The target was the ribonuclease VapC from candidate division MSBL1: MATEVLLDTNYLLAWHRQDDELHPRAETVQKTLARARPIHIVLDCVYSELIAVLARVRVKKEGKPREFLKEESKLRDTYWDSLVPMAYVGGQDLLERAIDVSREAAEKHGAGISPHDAMILIYAHEHGIPFLVSFDEDLGKVGTIEGKELEVTILDDENCEKLLNEEPDDE

The starting design was a minibinder of 76 residues: SKALKRRLKELKQKIRKNRIEIRKVGKEVIRLQRQGSPKAKKVAKKLDKLFDRNAELRHQAQVVEYDLYEEEQRNQ

Backbone model:
Amino acid sequence: MATEVLLDTNYLLAWHRQDDELHPRAETVQKTLARARPIHIVLDCVYSELIAVLARVRVKKEGKPREFLKEESKLRDTYWDSLVPMAYVGGQDLLERAIDVSREAAEKHGAGISPHDAMILIYAHEHGIPFLVSFDEDLGKVGTIEGKELEVTILDDENCEKLLNEEPDDE
Amino acid sequence: SKALKRRLKELKQKIRKNRIEIRKVGKEVIRLQRQGSPKAKKVAKKLDKLFDRNAELRHQAQVVEYDLYEEEQRNQ
């Protein structure tokens, strides 16, 4: 089975917007993804944040609502049917866990991560996903999640070639 | 290529149909669980198979997307 990789909001935003400051870094990552051909995972919460940020930038900051609508349509065509849902089991419990993980990251690792980022880490930990693509430097500081060693490796444009060294079905 | 785009469209249609079926079967599992029916476990197994098929279809679609990306890079 192909290696699984989570894609976070800042990577997706950078990749899909040519004018994004981080686009060159995202392009490097995308080239590696196309070579390694992992199963990439876009969580529904990541997609929601992506659209929120895009709307804020294109509509609110730039005054370009037609560009937002065009971009949203393309993103929907690309990702909507393939989104992986976060389980909304006990909704309150997931939110509380995410906040507690955010607090743990700050307390133990000096990492400023949002509860949204924490939800991504919770997913990776529970499902044994080995890689998360992100340009957020603070995610790399997180060593434990809910008291256990966090085994997900944060990939960016400098280390994403680790994907090329993975064997299918890492046993 | 035209063939790759057609294949991707076909896979996305299959994924969409599968998601509709997942929604239907998921509602059935919930209803049976509320009733305390022993049938809930059997229908839940069907739901598990639909999730497995969804993951398989997603992977197939991503392979085509990687092919299209590489093709596009060669043409620039």

The binder began with two helices against the site. Helix 1 faced an acidic patch, formed by the target's helical Asp77 and loop residue Asp81. Helix 2 lay across a helical surface that included the target's Trp15, Gln30 and Ala34, and along the stretch from Arg37 to His40, where a loop runs into a strand.

All the structures and effects here were computed, not measured by experiment. Each round made substitutions in the best design so far, which I'll call the template.

## Round 1

With I15L/K24A/Q62D/E70L, predicted binding went down sharply. In the template, the binder's Gln62 hydrogen-bonded to both the backbone and the side chain of target His40, Glu70 formed a salt bridge with target Arg37, and Ile15 rested against target Asp81. Lys24 had no lasting contact.

The variant could not be placed reliably, so we had no new contacts to inspect. Aspartate is shorter than glutamine and lacks its hydrogen-bond donor, which made Q62D one plausible culprit.

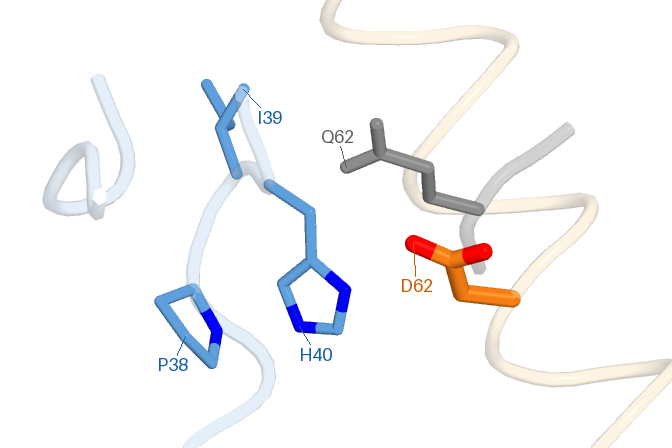
Q62D is shown near target Pro38, Ile39 and His40, with the old side chain in gray, the new one in orange and the target's residues in blue. Throughout, dashed lines are the polar contacts of just the one model drawn; some don't hold up in repeat predictions, and the text doesn't count them.

## Round 2

The computed outcome of R16K/Q62T/Y66V/Y69N was a greatly destabilized complex, with no dependable binding geometry. Consider what the binder gave up. Its Tyr66 had nestled among target Leu33, Ala34, Arg37, Pro38 and His40, while its Tyr69 covered target Trp15, Gln30, Lys31 and Ala34. Valine and asparagine probably could not fill the space of those rings, although the binder's links from Arg16 to target Asp81 and from Gln62 to target His40 were also at stake.

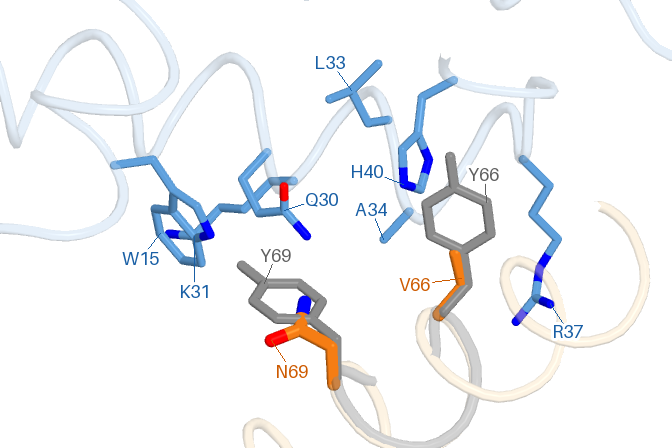
Y66V and Y69N are laid onto the template's pose, near target Trp15, Gln30, Ala34 and His40.

## Round 3

R16I/R19K/R58Y/E70L rendered the binder far less potent in its predicted binding. The binder's Arg16 and Arg19 had lain against target Asp81, and its Arg58 against target Ser82. Where the replacements sat remained uncertain. Isoleucine and leucine cannot form salt bridges, however, so losing those to target Asp81 and Arg37 together may have contributed.

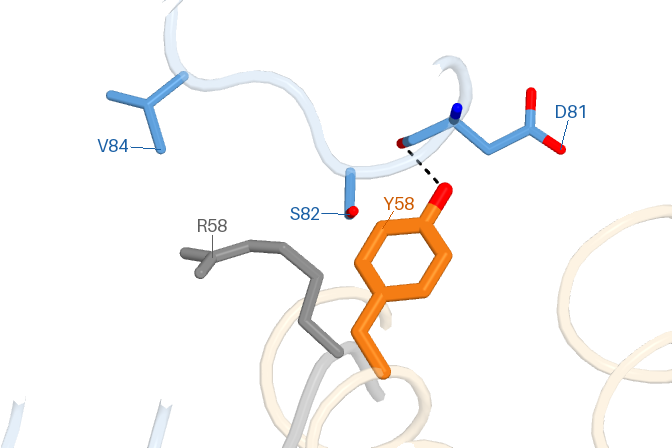
R58Y is shown beside target Asp81, Ser82 and Val84.

## Round 4

When R16H/R19H/R58N/Y66F was compared with the template, its modelled binding was judged far worse, and no trustworthy pose emerged. Histidine is shorter than arginine and mostly uncharged, so it seemed a poor partner for target Asp81. Asparagine shortened the reach toward target Ser82. Phenylalanine kept the ring of binder Tyr66 but lacked the hydroxyl for hydrogen bonding to target His40 and the Pro38 backbone. Any of these could have mattered.

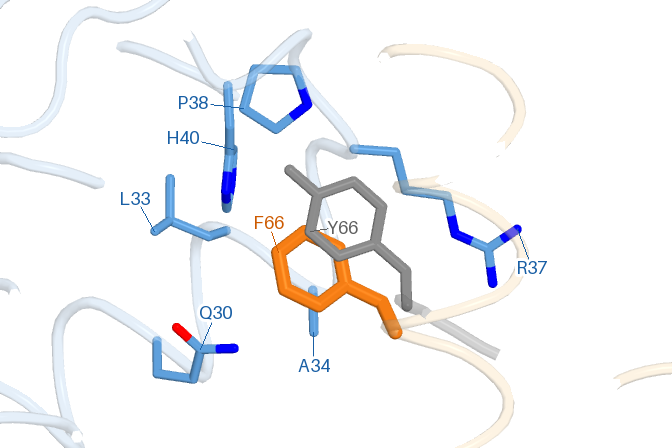
Y66F appears among target Leu33, Ala34, Arg37, Pro38 and His40.

## Round 5

The prediction marked R34A/V63N/E65Q/E70L as affinity-enhancing. On helix 2, Glu65 had only grazed target His40 and Thr78, whereas Gln65 hydrogen-bonded to the Thr78 backbone, plausibly because an amide can donate to a carbonyl. Leu70 traded the salt bridge with target Arg37 for nonpolar contact with target Ala34. Asn63 kept valine's main-chain hydrogen bond to target Arg37, and the binder's own position 34 stayed out of the interface.

On helix 1, Lys12 gained packing against target Asp81, and Arg19 a hydrogen bond to that residue's backbone. No single substitution could take the credit, and all four were carried into the new template.

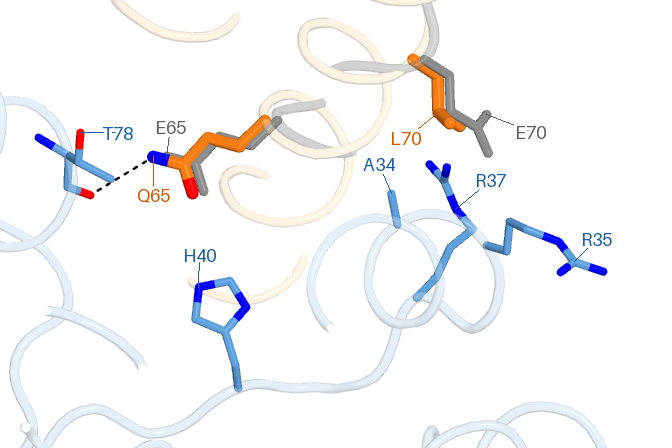
E70L and E65Q are shown with target Ala34, Arg37, His40 and Thr78.

## Round 6

In the modelled complex, R19K/R23K bound about as favorably as the new template, and it was not adopted. The binder's Arg19 had hydrogen-bonded to the backbone of target Trp80, Asp81 and Leu83, and lysine kept only the bond to Asp81. Binder position 23 made no stable contact either way, while Asn63 picked up packing against target Arg37. Apparently arginine's wider network was dispensable here, or the new packing offset its loss.

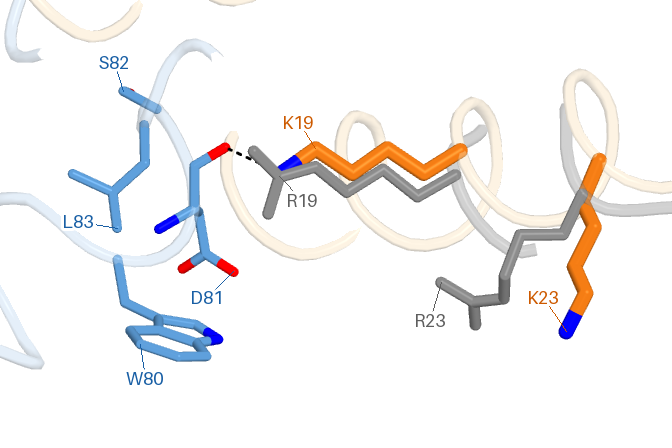
R19K and R23K appear by the target loop from Trp80 to Leu83.

## Round 7

With K12H/L70Q, computed binding fell steeply. The binder's His12 still leaned on target Asp81, but it lost lysine's salt bridge and backbone hydrogen bond to target Asp77. Its Gln70 stayed against target Ala34 and added hydrogen bonds to that residue's backbone and to target Arg37. Those extra bonds did not rescue the design, which suggested, without proving it, that a long, positive side chain at position 12 mattered.

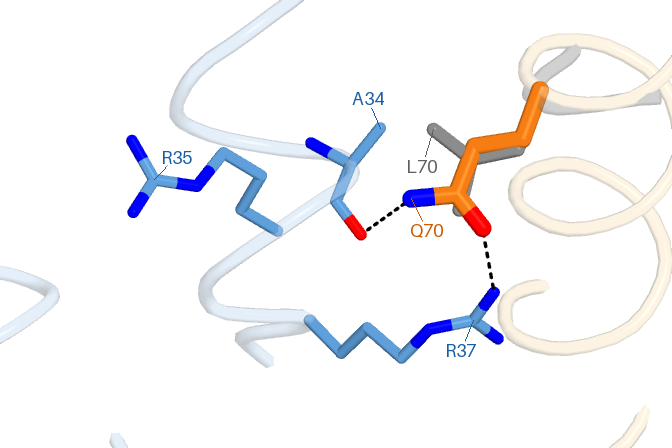
L70Q is shown next to target Ala34, Arg35 and Arg37.

## Round 8

Y66F/L70F was predicted to destabilize the complex severely, and its arrangement was left unresolved. Once again the binder lost the Tyr66 hydroxyl that served target Pro38 and His40, this time with helix 1 intact. That strengthened the case for the hydroxyl, although a bulky ring at position 70 might also have fitted poorly where leucine had met target Ala34.

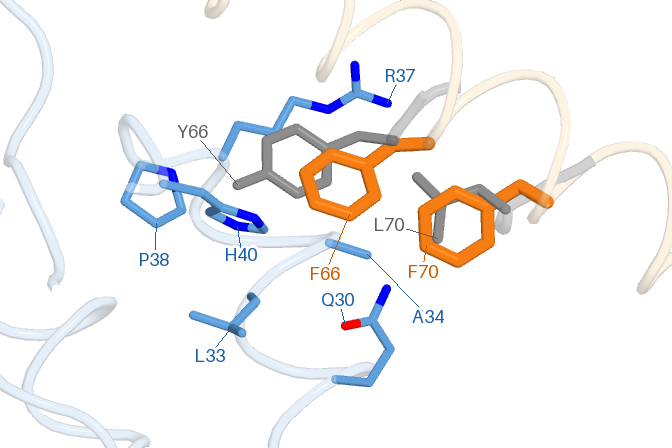
Y66F and L70F are drawn with target Leu33, Ala34, Arg37, Pro38 and His40.

## Round 9

Q62H/Y66K made the design a much weaker binder in the calculations, with no credible placement on the target. Both of the original side chains had packed against target His40 and hydrogen-bonded to it. Histidine may not have matched glutamine's bonding geometry, and lysine would have replaced a broad aromatic face with a positive charge near target Arg37.

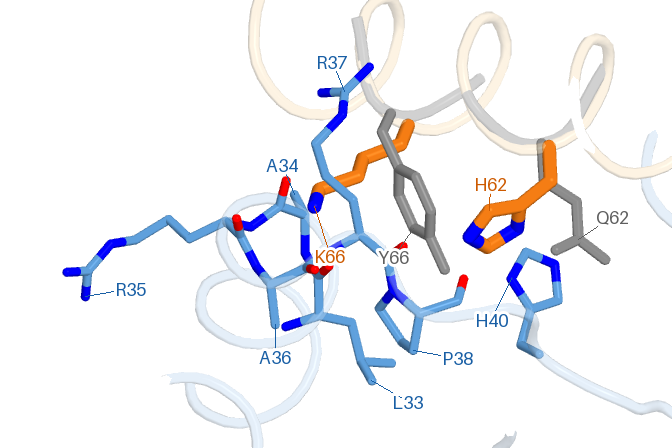
Y66K and Q62H are overlaid on the template's pose, along target Leu33 through Pro38 and His40.

## Round 10

Set against the template, I15V/R16K was judged worse in predicted binding. Both substitutions looked conservative, but both shortened the reach of helix 1. Neither Val15 nor Lys16 held contact with target Asp81, so their predecessors' packing and the arginine salt bridge disappeared. The binder's Lys12 and Arg19 also stopped packing there. Keeping the positive charge was seemingly not enough to keep the fit.

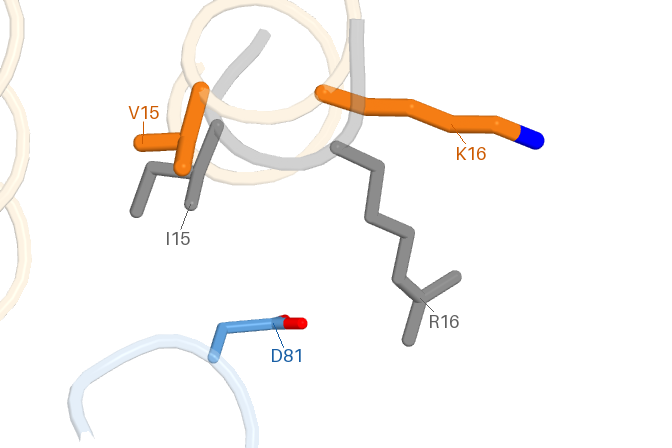
I15V and R16K are shown with target Asp81.

## Round 11

K12R/R16H/Y66L/L70I was computed to be strongly affinity-reducing. The pose was too uncertain to read, so we could reason only from the old contacts. On helix 1, the substitutions altered the salt-bridge partners of target Asp77 and Asp81. On helix 2, leucine could not supply tyrosine's hydrogen bonds, and isoleucine changed the shape presented to target Ala34. Both halves of the interface may have suffered.

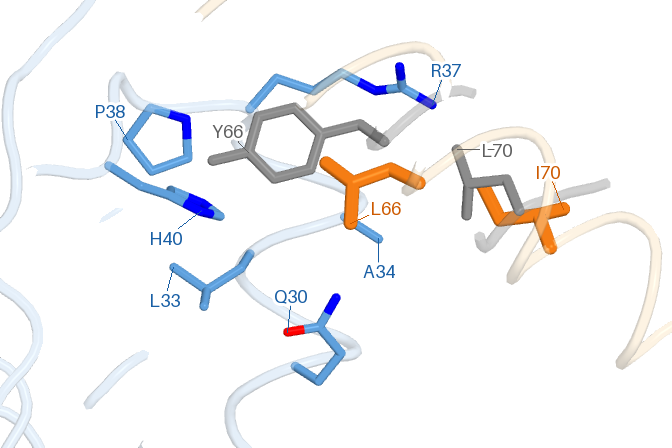
Y66L and L70I appear near target Leu33, Ala34, Arg37, Pro38 and His40.

## Round 12

In simulation, I15K/H59W/Q62T/D67Q bound far less favorably than the template and found no convincing position. Tryptophan added bulk where the binder's His59 had met target Ile39, and threonine was probably too short to engage target His40 as Gln62 had. D67Q removed the charge that paired with target Arg37, while I15K replaced a nonpolar neighbor of target Asp81. Their individual effects could not be separated.

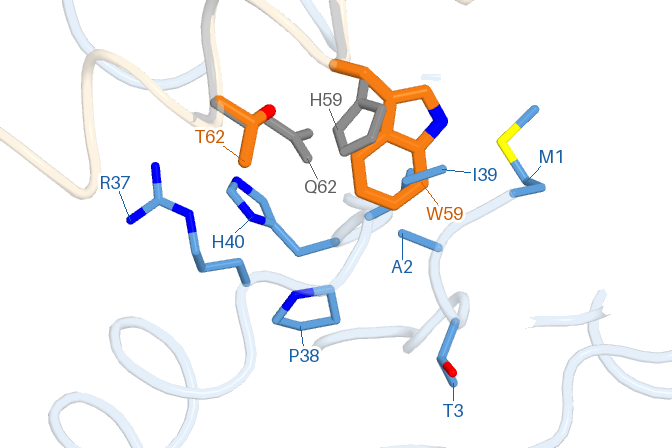
Q62T and H59W are superimposed on the template's pose, near target Met1, Arg37, Ile39 and His40.

## Round 13

With K5T/D48E/H59R/N63Q, expected binding dropped a long way, and the pose shifted. Where the binder's His59 had touched target Ile39, Arg59 lay against target Arg37 and bonded to its backbone, bringing two positive charges close together. Gln63 lost the main-chain bond to that same arginine, while binder positions 5 and 48 remained outside the interface.

The binder's Tyr66 gained packing with target Trp15 and Gln30, and its Lys12 shifted its packing from target Asp81 to Asp77. However, its Arg19 and Gln62 lost their bonds to the target backbone at Asp81 and His40. Charge repulsion was one reasonable explanation for the rearrangement.

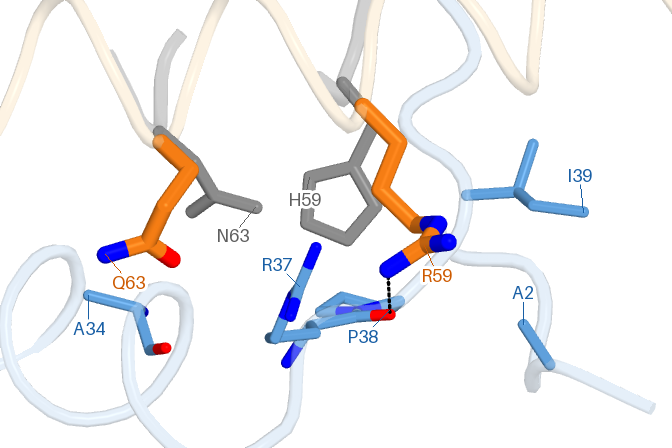
H59R and N63Q are shown near target Ala34, Arg37 and Ile39, with the old binder laid onto the new pose.

## Round 14

The modelled outcome of R16M/R19F was a less stable complex. The binder's Met16 merely brushed target Asp81, without a salt bridge, and Phe19 lost arginine's hold on the backbone of target Trp80, Asp81 and Leu83. That loop offered a carboxylate and backbone carbonyls, so it presumably needed hydrogen-bond donors, which these hydrophobic side chains lacked.

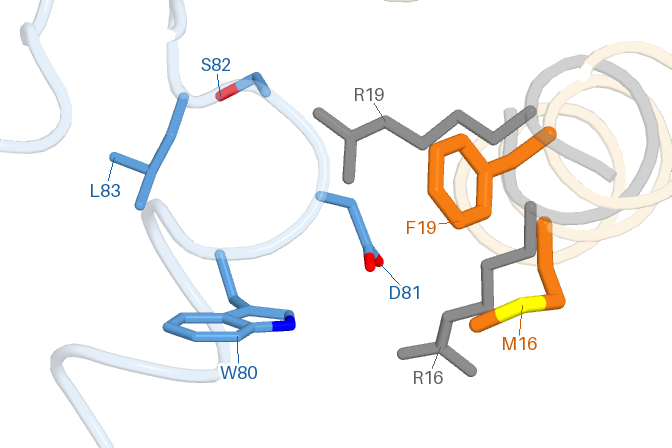
R19F and R16M are drawn beside target Trp80, Asp81, Ser82 and Leu83.

## Round 15

R16K/V29I/N63Q/L70E was predicted to leave the binder less potent. Several contacts looked attractive: the binder's Gln63 added hydrogen bonds to target Arg37, Glu70 restored the salt bridge there, and Arg19 exchanged packing for a salt bridge with target Asp81. Binder position 29 stayed clear of the target.

Against that, Lys16 again failed to hold target Asp81, and leucine's packing on target Ala34 was gone. These losses may have outweighed the gains, but the contacts alone did not settle it.

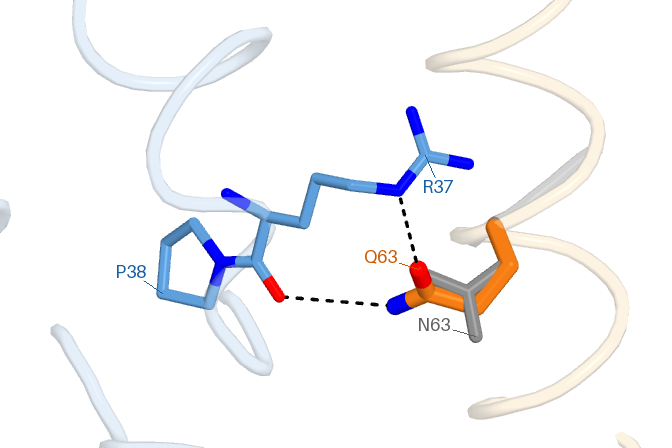
N63Q is shown beside target Arg37 and Pro38.

## Round 16

Compared with the template, K5R/A55V was judged better in computed binding. Neither binder position had been in steady contact before. Arg5 still was not, and Val55 only skimmed target Met1 and Ile39. The clearer changes came farther along helix 2, where His59 gained a hydrogen bond to the backbone of target Arg37, and Asn63 gained packing and another hydrogen bond with that residue.

The larger valine may have adjusted how the helix sat, though a contribution from Arg5 could not be excluded. Both substitutions were kept.

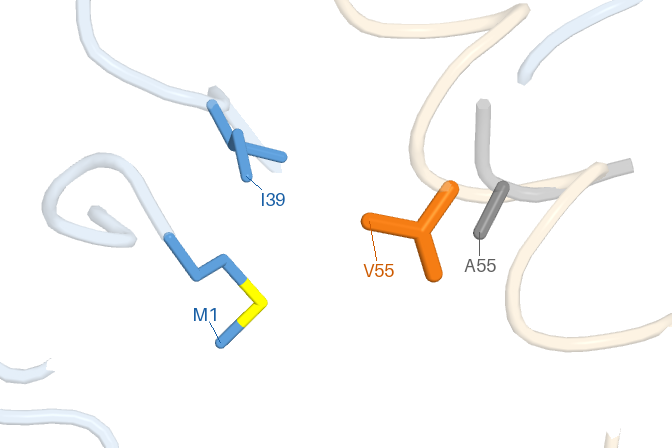
A55V appears with target Met1 and Ile39.

## What the target favored

The best design carried K5R/R34A/A55V/V63N/E65Q/E70L, from rounds 5 and 16. Its predicted binding was far better than that of the start, and its interface was modelled with confidence.

Here is its sequence: SKALRRRLKELKQKIRKNRIEIRKVGKEVIRLQAQGSPKAKKVAKKLDKLFDRNVELRHQAQNVQYDLYLEEQRNQ

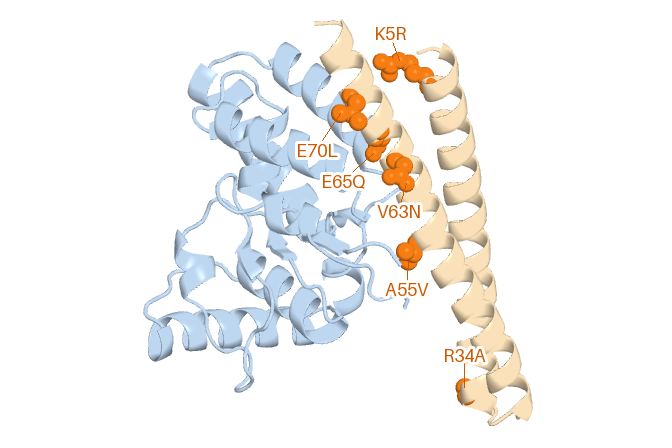
The whole final complex is shown with the target in pale blue, the binder in pale orange and the side chains that differ from the start as orange spheres.

So what did this target want from a binder? On helix 1, the predictions favored long, positive side chains: Lys12 for target Asp77, and Arg16, with nonpolar Ile15 beside it, for target Asp81. Position 19 appeared to need a donor for the target's loop backbone, with either arginine or lysine serving.

On helix 2, they favored the amide of Gln62 and the ring and hydroxyl of Tyr66 around target His40. Every variant that replaced either lost a reliable pose, though always alongside other substitutions. The best design also kept aromatic Tyr69 on the target's helical surface, and His59 and acidic Asp67 by target Arg37. It added neutral amides at binder positions 63 and 65, and modest hydrophobic side chains at 55 and 70.

The predictions argued against shorter or uncharged replacements for the basic residues facing the acidic patch, against added positive charge near target Arg37, and against assuming that lysine could stand in for the binder's Arg16, or phenylalanine for its Tyr66.